The target is small ribosomal subunit protein bS20, from the Terrabacteria group.

Target sequence: MPNIKSAIKRVKTTETRNSRNVAQRSAMRTAIKKVEEAAATNADNKEELFVAASKKIDSAVSKGLIHKNKAARNKSRLAAKVK

Starting minibinder sequence: DIIKEELFAVEDILLNSDENLKDLQKDAEAEIRYLKRKDGKSKKNKKRIRKLRRIRRIIIRMRSFLYREIVIVQDMIDALD

Predicted starting complex, target first:
């Protein structure tokens, strides 16, 4: 019976972690989209938005939410757009 | 735009599934350590450890397949950029 209680707690913990990870990845993707939109319209704040997105990308790498190489490619692509 | 968002959703499902399998792998490893510490000489526990090692091997293989799918999805997303 201890296994059933552990399984129930595990399901809850998994759901909480999965929900948090999806939210964190979504927030990163939203920040990236804002940079792309600001670059497309040549907005005054495009570089400020790039810095904010870069911080979220780096945080996602630290948490294991995306791979380091994908993060580097995203940052390089965004940097080119805001020049 | 709509295709890229669907690929993000697929990526999230695959990444969450890998995290779930990682937890299952750790649970199997922890149970093996517990059985070895508590009663490692028992014939019953040796048989159970062997079954858990087989399950762990299957989980590792499943995570290997999942990793390949994750990379493919990520490459598809990158191609739309």

All structures and changes in binding described here are computed predictions, not laboratory measurements.

Q: The starting binder, our first template, has no reliable placement on the target. How would tyrosine in place of its Phe8 change the interaction?

A: It likely wouldn't change it, according to the prediction. With an added hydroxyl on this first-helix ring, the binder still has no settled position. The template stays.

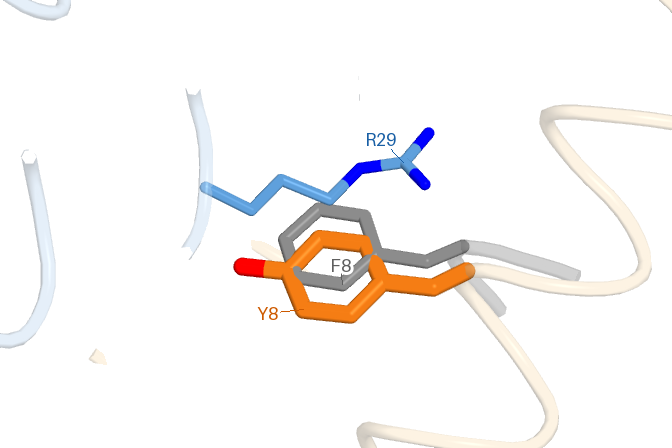
Tyrosine (orange) in place of binder Phe8 (gray), with target Arg29 (blue). Each close-up shows one of several predicted models, with close polar atoms joined by dashes; the discussion ignores those that don't recur across predictions.

Q: Does glutamate in place of Ile77, on the binder's second helix and with no dependable contacts, improve binding?

A: Yes, predicted binding improves. The binder now docks, and Glu77 forms a salt bridge with target Lys70, suggesting that an acid helps position it on this positively charged surface. This variant becomes the template.

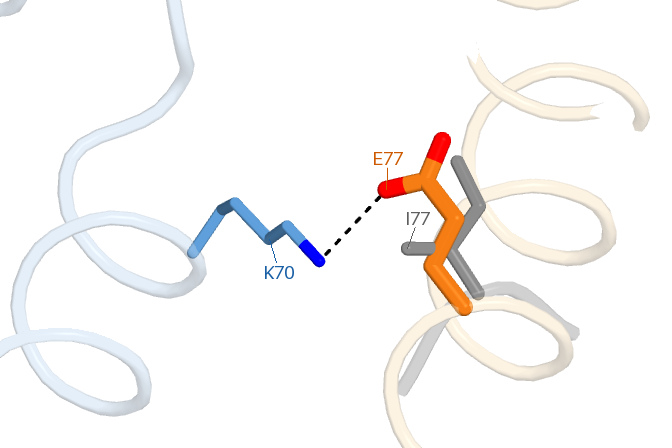
Glutamate in place of binder Ile77, with target Lys70.

Q: Binder Asp12 rests against target Val22 and forms salt bridges with Arg25 and Arg29, while binder Leu15 leans on Arg25. How do lysine in place of Asp12 and glutamate in place of Leu15 rate?

A: Very harmful, the prediction says, and neither is kept. The binder loses its defined placement. Lysine may be repelled by the arginines, though losing leucine's nonpolar surface could also matter.

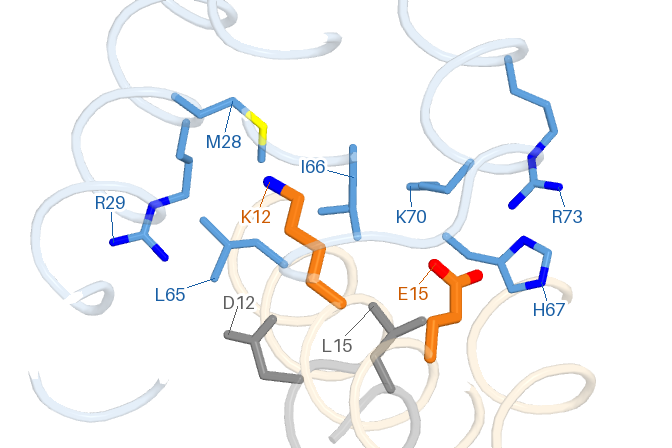
Lysine and glutamate in place of binder Asp12 and Leu15, with target residues including Arg29, Leu65 and His67.

Q: Binder Leu15 lies against target Arg25, and binder Glu19 against target Arg17. Weaker or stronger: the binder with phenylalanine in place of each?

A: Stronger, as modelled. Phe15 contacts target Arg25, Leu65, Ile66 and His67, while Phe19 contacts target Arg17, Gly64 and Leu65. Binder Tyr67 and Ile70 also settle against His67. The rings seem to fill the space between the target's helix and loop, and both enter the template.

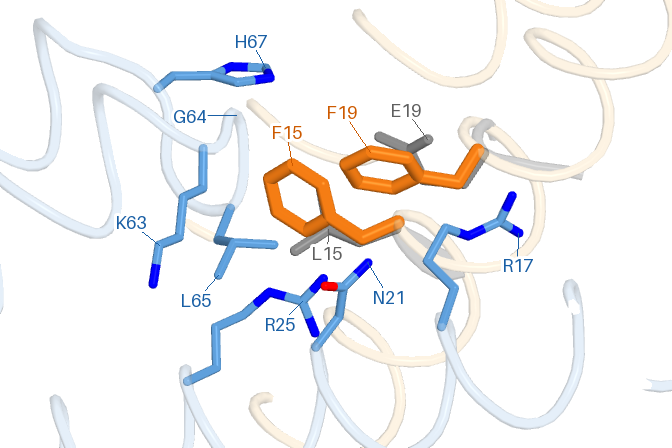
Phenylalanines in place of binder Leu15 and Glu19, with target residues including Arg17, Arg25, Leu65 and His67.

Q: Binder Phe15 spans target Arg25 and the loop from Leu65 to His67. Would I regret ordering threonine in its place?

A: Probably; predicted binding gets worse. Thr15 touches and hydrogen-bonds to Arg25 but appears too short to reach the loop. New contacts from binder Gln74 and Asp78 do not compensate, so Phe15 stays.

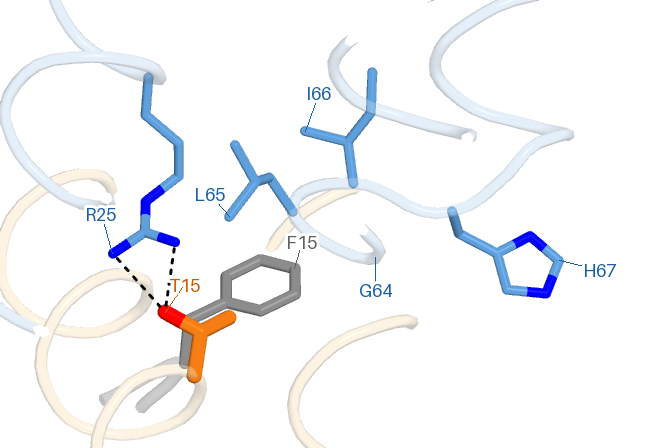
Threonine in place of binder Phe15, with target Arg25 and Gly64 through His67.

Q: Binder Phe19 touches target Arg17, Gly64 and Leu65, and binder Asn20 hydrogen-bonds to target Arg17 and Asn18. How would tyrosine in place of Phe19 and methionine in place of Asn20 change the interaction?

A: They are expected to weaken it. Tyr19 moves to target Asn18 and Asn21, hydrogen-bonding to the latter, and Met20 only grazes target Thr14. Binder Phe15 and Ile70 lose target His67. Poorer loop packing or the missing asparagine bonds could be responsible. Neither mutation is kept.

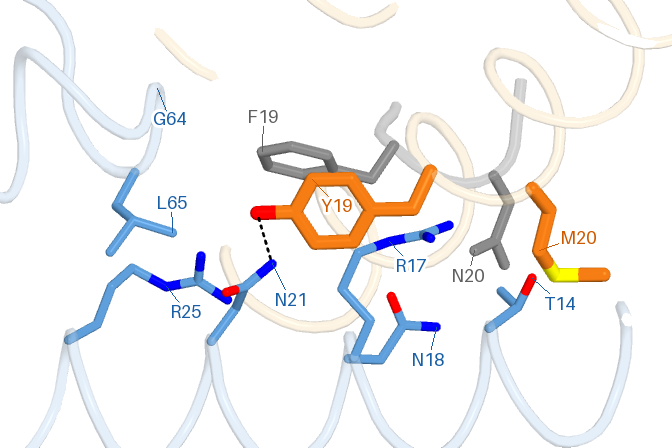
Tyrosine and methionine in place of binder Phe19 and Asn20, with target residues including Thr14, Arg17, Asn18 and Asn21.

Q: Binder Leu24 has no lasting target contact, while binder Asp27 pairs with target Arg10. Do phenylalanine in place of Leu24 and asparagine in place of Asp27 improve binding?

A: No, they make computed binding worse. Phe24 finds no steady partner, Asn27 merely brushes Arg10, and binder Phe15 and Phe19 lose some loop contact. The lost salt bridge is a plausible cause, though Phe24 may contribute. The template stands.

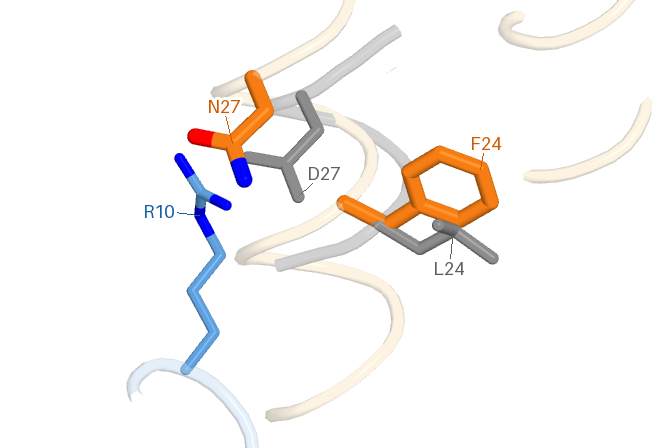
Phenylalanine and asparagine in place of binder Leu24 and Asp27, with target Arg10.

Q: Binder Phe8 lies on target Arg29, and binder Asp12 engages target Val22, Arg25 and Arg29. How do tryptophan in place of Phe8 and serine in place of Asp12 rate?

A: Severely harmful in the prediction, so both are dropped. No reliable docking remains. Serine cannot replace the acid's charge, and tryptophan may be too bulky, but their effects cannot be separated.

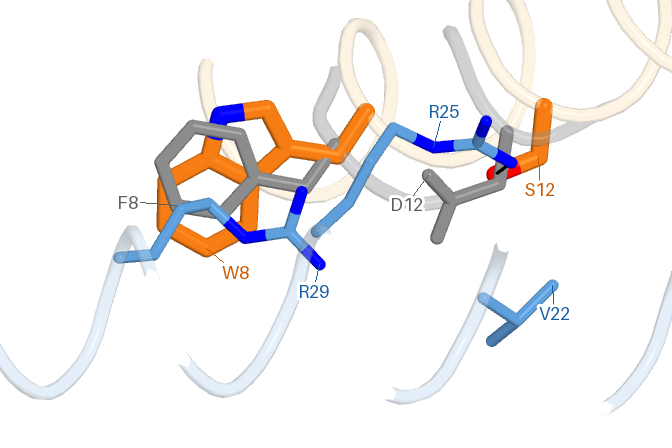
Tryptophan and serine in place of binder Phe8 and Asp12, with target Val22, Arg25 and Arg29.

Q: Weaker or stronger: the binder with just alanine in place of Asp12, the partner of target Val22, Arg25 and Arg29?

A: Weaker, by prediction. Ala12 hardly reaches the target and the binder shifts, with its Glu5 replacing its Glu11 in a salt bridge to Arg29. This suggests that Asp12 holds the first helix in register, and it stays.

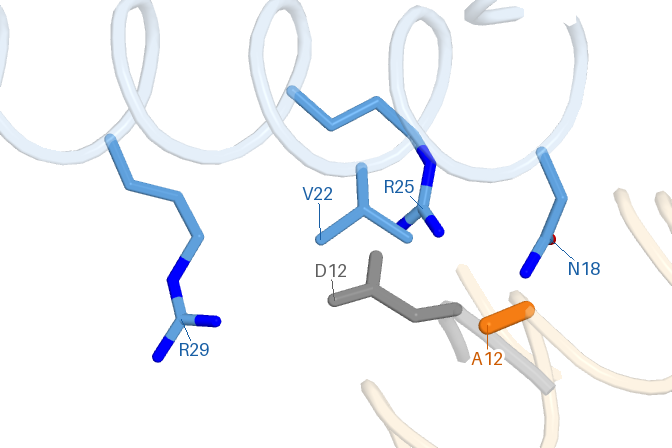
Alanine in place of binder Asp12, with target Asn18, Val22, Arg25 and Arg29.

Q: Binder Glu11 forms a salt bridge with target Arg29. Is histidine in its place something I'd regret ordering?

A: Probably; modelled binding gets much worse. The binder's position becomes uncertain, presumably because a mostly neutral histidine cannot sustain the charge pairing. The template keeps Glu11.

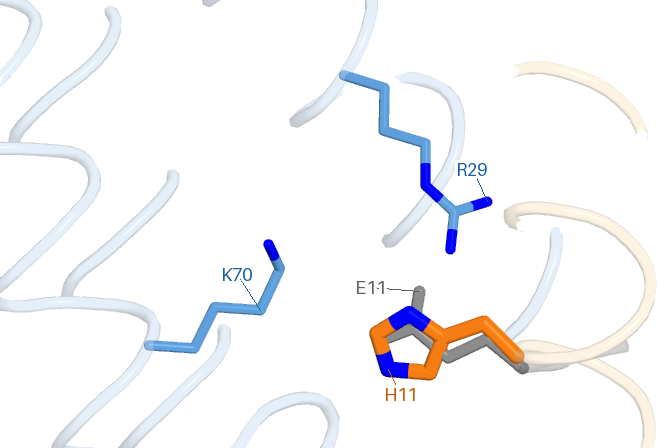
Histidine in place of binder Glu11, with target Arg29 and Lys70.

Q: How would aspartate in place of binder Phe15, which contacts target Arg25, Leu65, Ile66 and His67, change the interaction?

A: It is predicted to weaken it greatly. Asp15 gains a salt bridge with Arg25 but gives up the loop, and binder Phe19 loses target Gly64. As with threonine, a polar bond seems a poor exchange for broad packing. Phe15 remains.

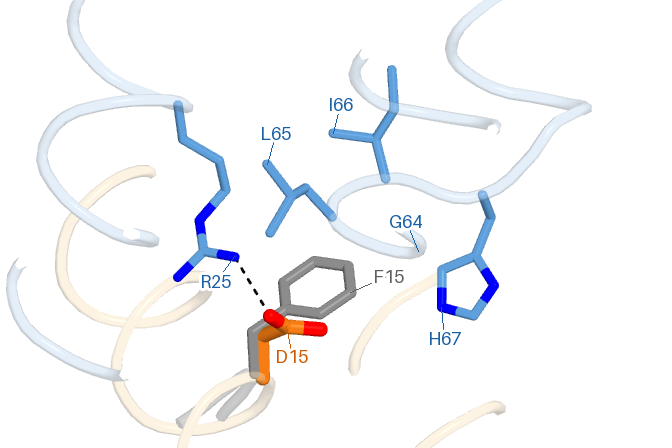
Aspartate in place of binder Phe15, with target Arg25 and Gly64 through His67.

Q: On the binder's second helix, Asp78 forms salt bridges with target Lys70 and Arg73. Does glutamate in its place improve binding?

A: Yes, computed binding improves. Glu78 lacks the Lys70 bridge in this variant, but both pairs with Arg73 and lies against it. The extra methylene probably allows a closer fit while preserving the charge. Glu78 joins the template.

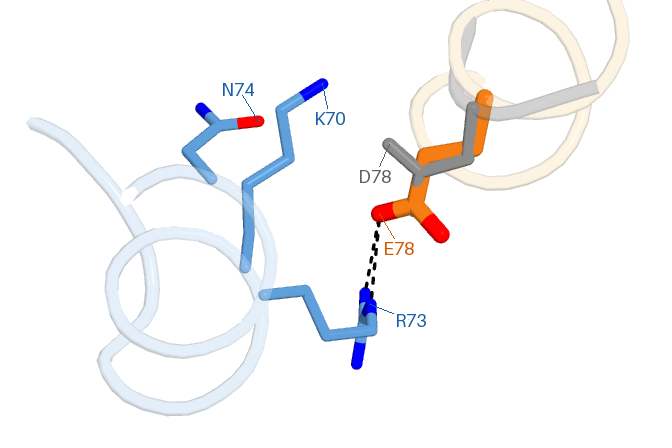
Glutamate in place of binder Asp78, with target Lys70, Arg73 and Asn74.

Q: Binder Phe8 rests on target Arg29, and binder Gln74 on target Lys70. How does tyrosine in place of each rate?

A: Highly beneficial, as predicted, and both are carried forward. Tyr8 still rests on Arg29. Tyr74 keeps Lys70, packs against target His67 and hydrogen-bonds to its backbone. The new contacts belong to Tyr74, but credit cannot be assigned: Tyr8 was tried alone only in a binder without reliable docking.

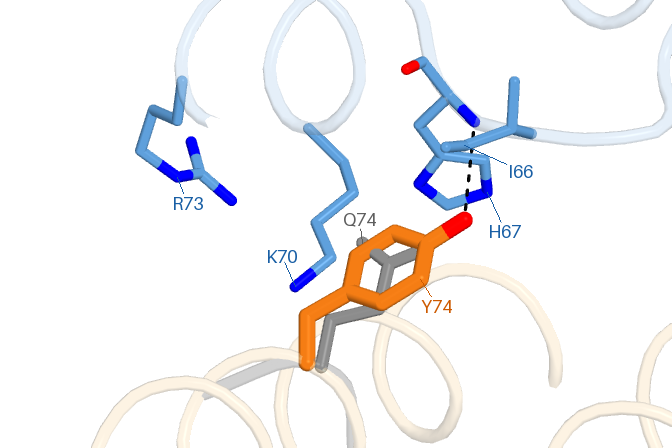
Tyrosine in place of binder Gln74, with target Ile66, His67, Lys70 and Arg73.

Q: Binder Asp23 forms a salt bridge with target Arg17, and the binder's terminal Asp81 touches and pairs with target Arg77. Weaker or stronger: glutamine in place of Asp23 with tyrosine in place of Asp81?

A: Much weaker, in the prediction. Gln23 only skims target Arg10, while Tyr81 contacts Arg77 and hydrogen-bonds to it. Both salt bridges are gone, which likely explains the loss, though each mutation's share is unknown. The aspartates stay.

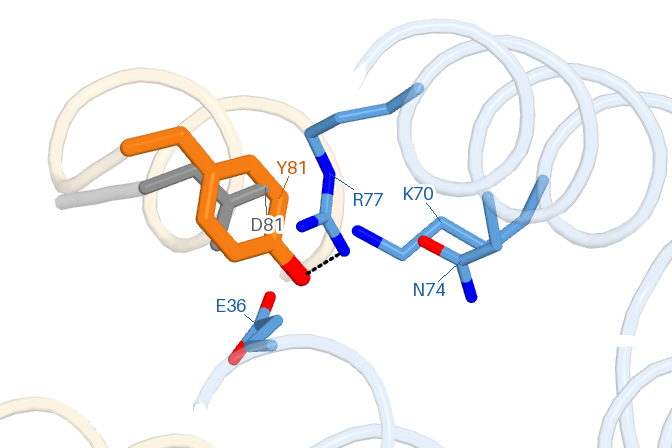
Tyrosine in place of binder Asp81, with target Glu36, Lys70, Asn74 and Arg77.

Q: Binder Phe19 covers target Arg17, Gly64 and Leu65, and binder Tyr74 holds target His67 and Lys70. Would I regret ordering valine in place of Phe19 with aspartate in place of Tyr74?

A: Probably; expected binding falls sharply. Val19 contacts only target Asn18. Asp74 keeps Lys70 and pairs with target Arg73 but leaves His67, while Lys70 trades a salt bridge with binder Glu78 for one with binder Glu11. Removing both rings from the loop is the likely cost. The template is unchanged.

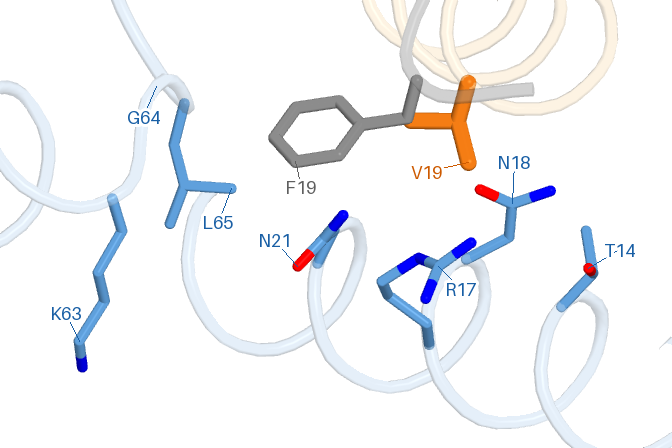
Valine in place of binder Phe19, with target residues including Arg17, Asn18, Gly64 and Leu65.

Q: Binder Tyr67 sits against target His67. How would asparagine in place of Tyr67 change the interaction?

A: It is predicted to make little difference. Asn67 still touches the histidine and adds a hydrogen bond, which may offset the lost ring. The template keeps Tyr67.

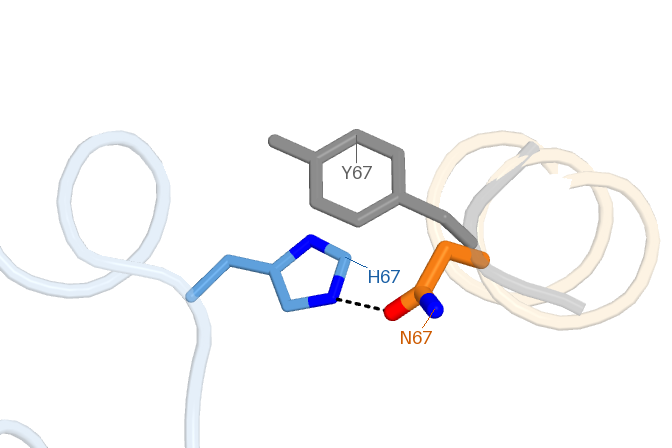
Asparagine in place of binder Tyr67, with target His67.

The best design overall carries Tyr8, Phe15, Phe19, Tyr74, Glu77 and Glu78. It has a confidently modelled interface and is predicted to bind far better than the start.

Final sequence: DIIKEELYAVEDILFNSDFNLKDLQKDAEAEIRYLKRKDGKSKKNKKRIRKLRRIRRIIIRMRSFLYREIVIVYDMEEALD

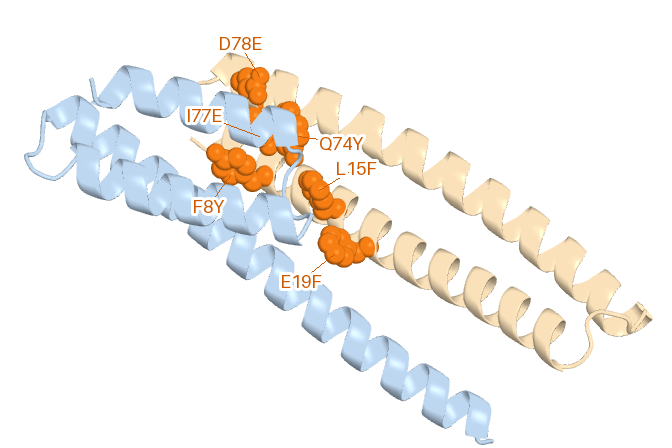
The final complex, with the target pale blue, the binder pale orange and side chains that differ from the start as orange spheres.

The predictions favor a binder that meets this target's basic helices with acids and its Gly64 to His67 loop with aromatic rings. On the binder's first helix, Glu11 and Asp12 pair with target Arg29, Asp12 also with Arg25, and replacing either alone hurts. Binder Asp23 and Asp27 face target Arg17 and Arg10, and binder Asn20 adds hydrogen bonds, though these were changed only alongside other residues. At the binder's far end, Glu77, Glu78 and Asp81 meet target Lys70, Arg73 and Arg77, with glutamate preferred over aspartate at position 78.

Against the loop, the favored binder residues are Phe15, Phe19 and Tyr74, supported by Ile70 and by either tyrosine or asparagine at position 67. Binder Tyr8 lays another ring on target Arg29. The predictions argue against neutralizing or reversing the interface acids, and against small or acidic replacements for the rings at positions 15, 19 and 74, most clearly at 15, even when a new salt bridge results.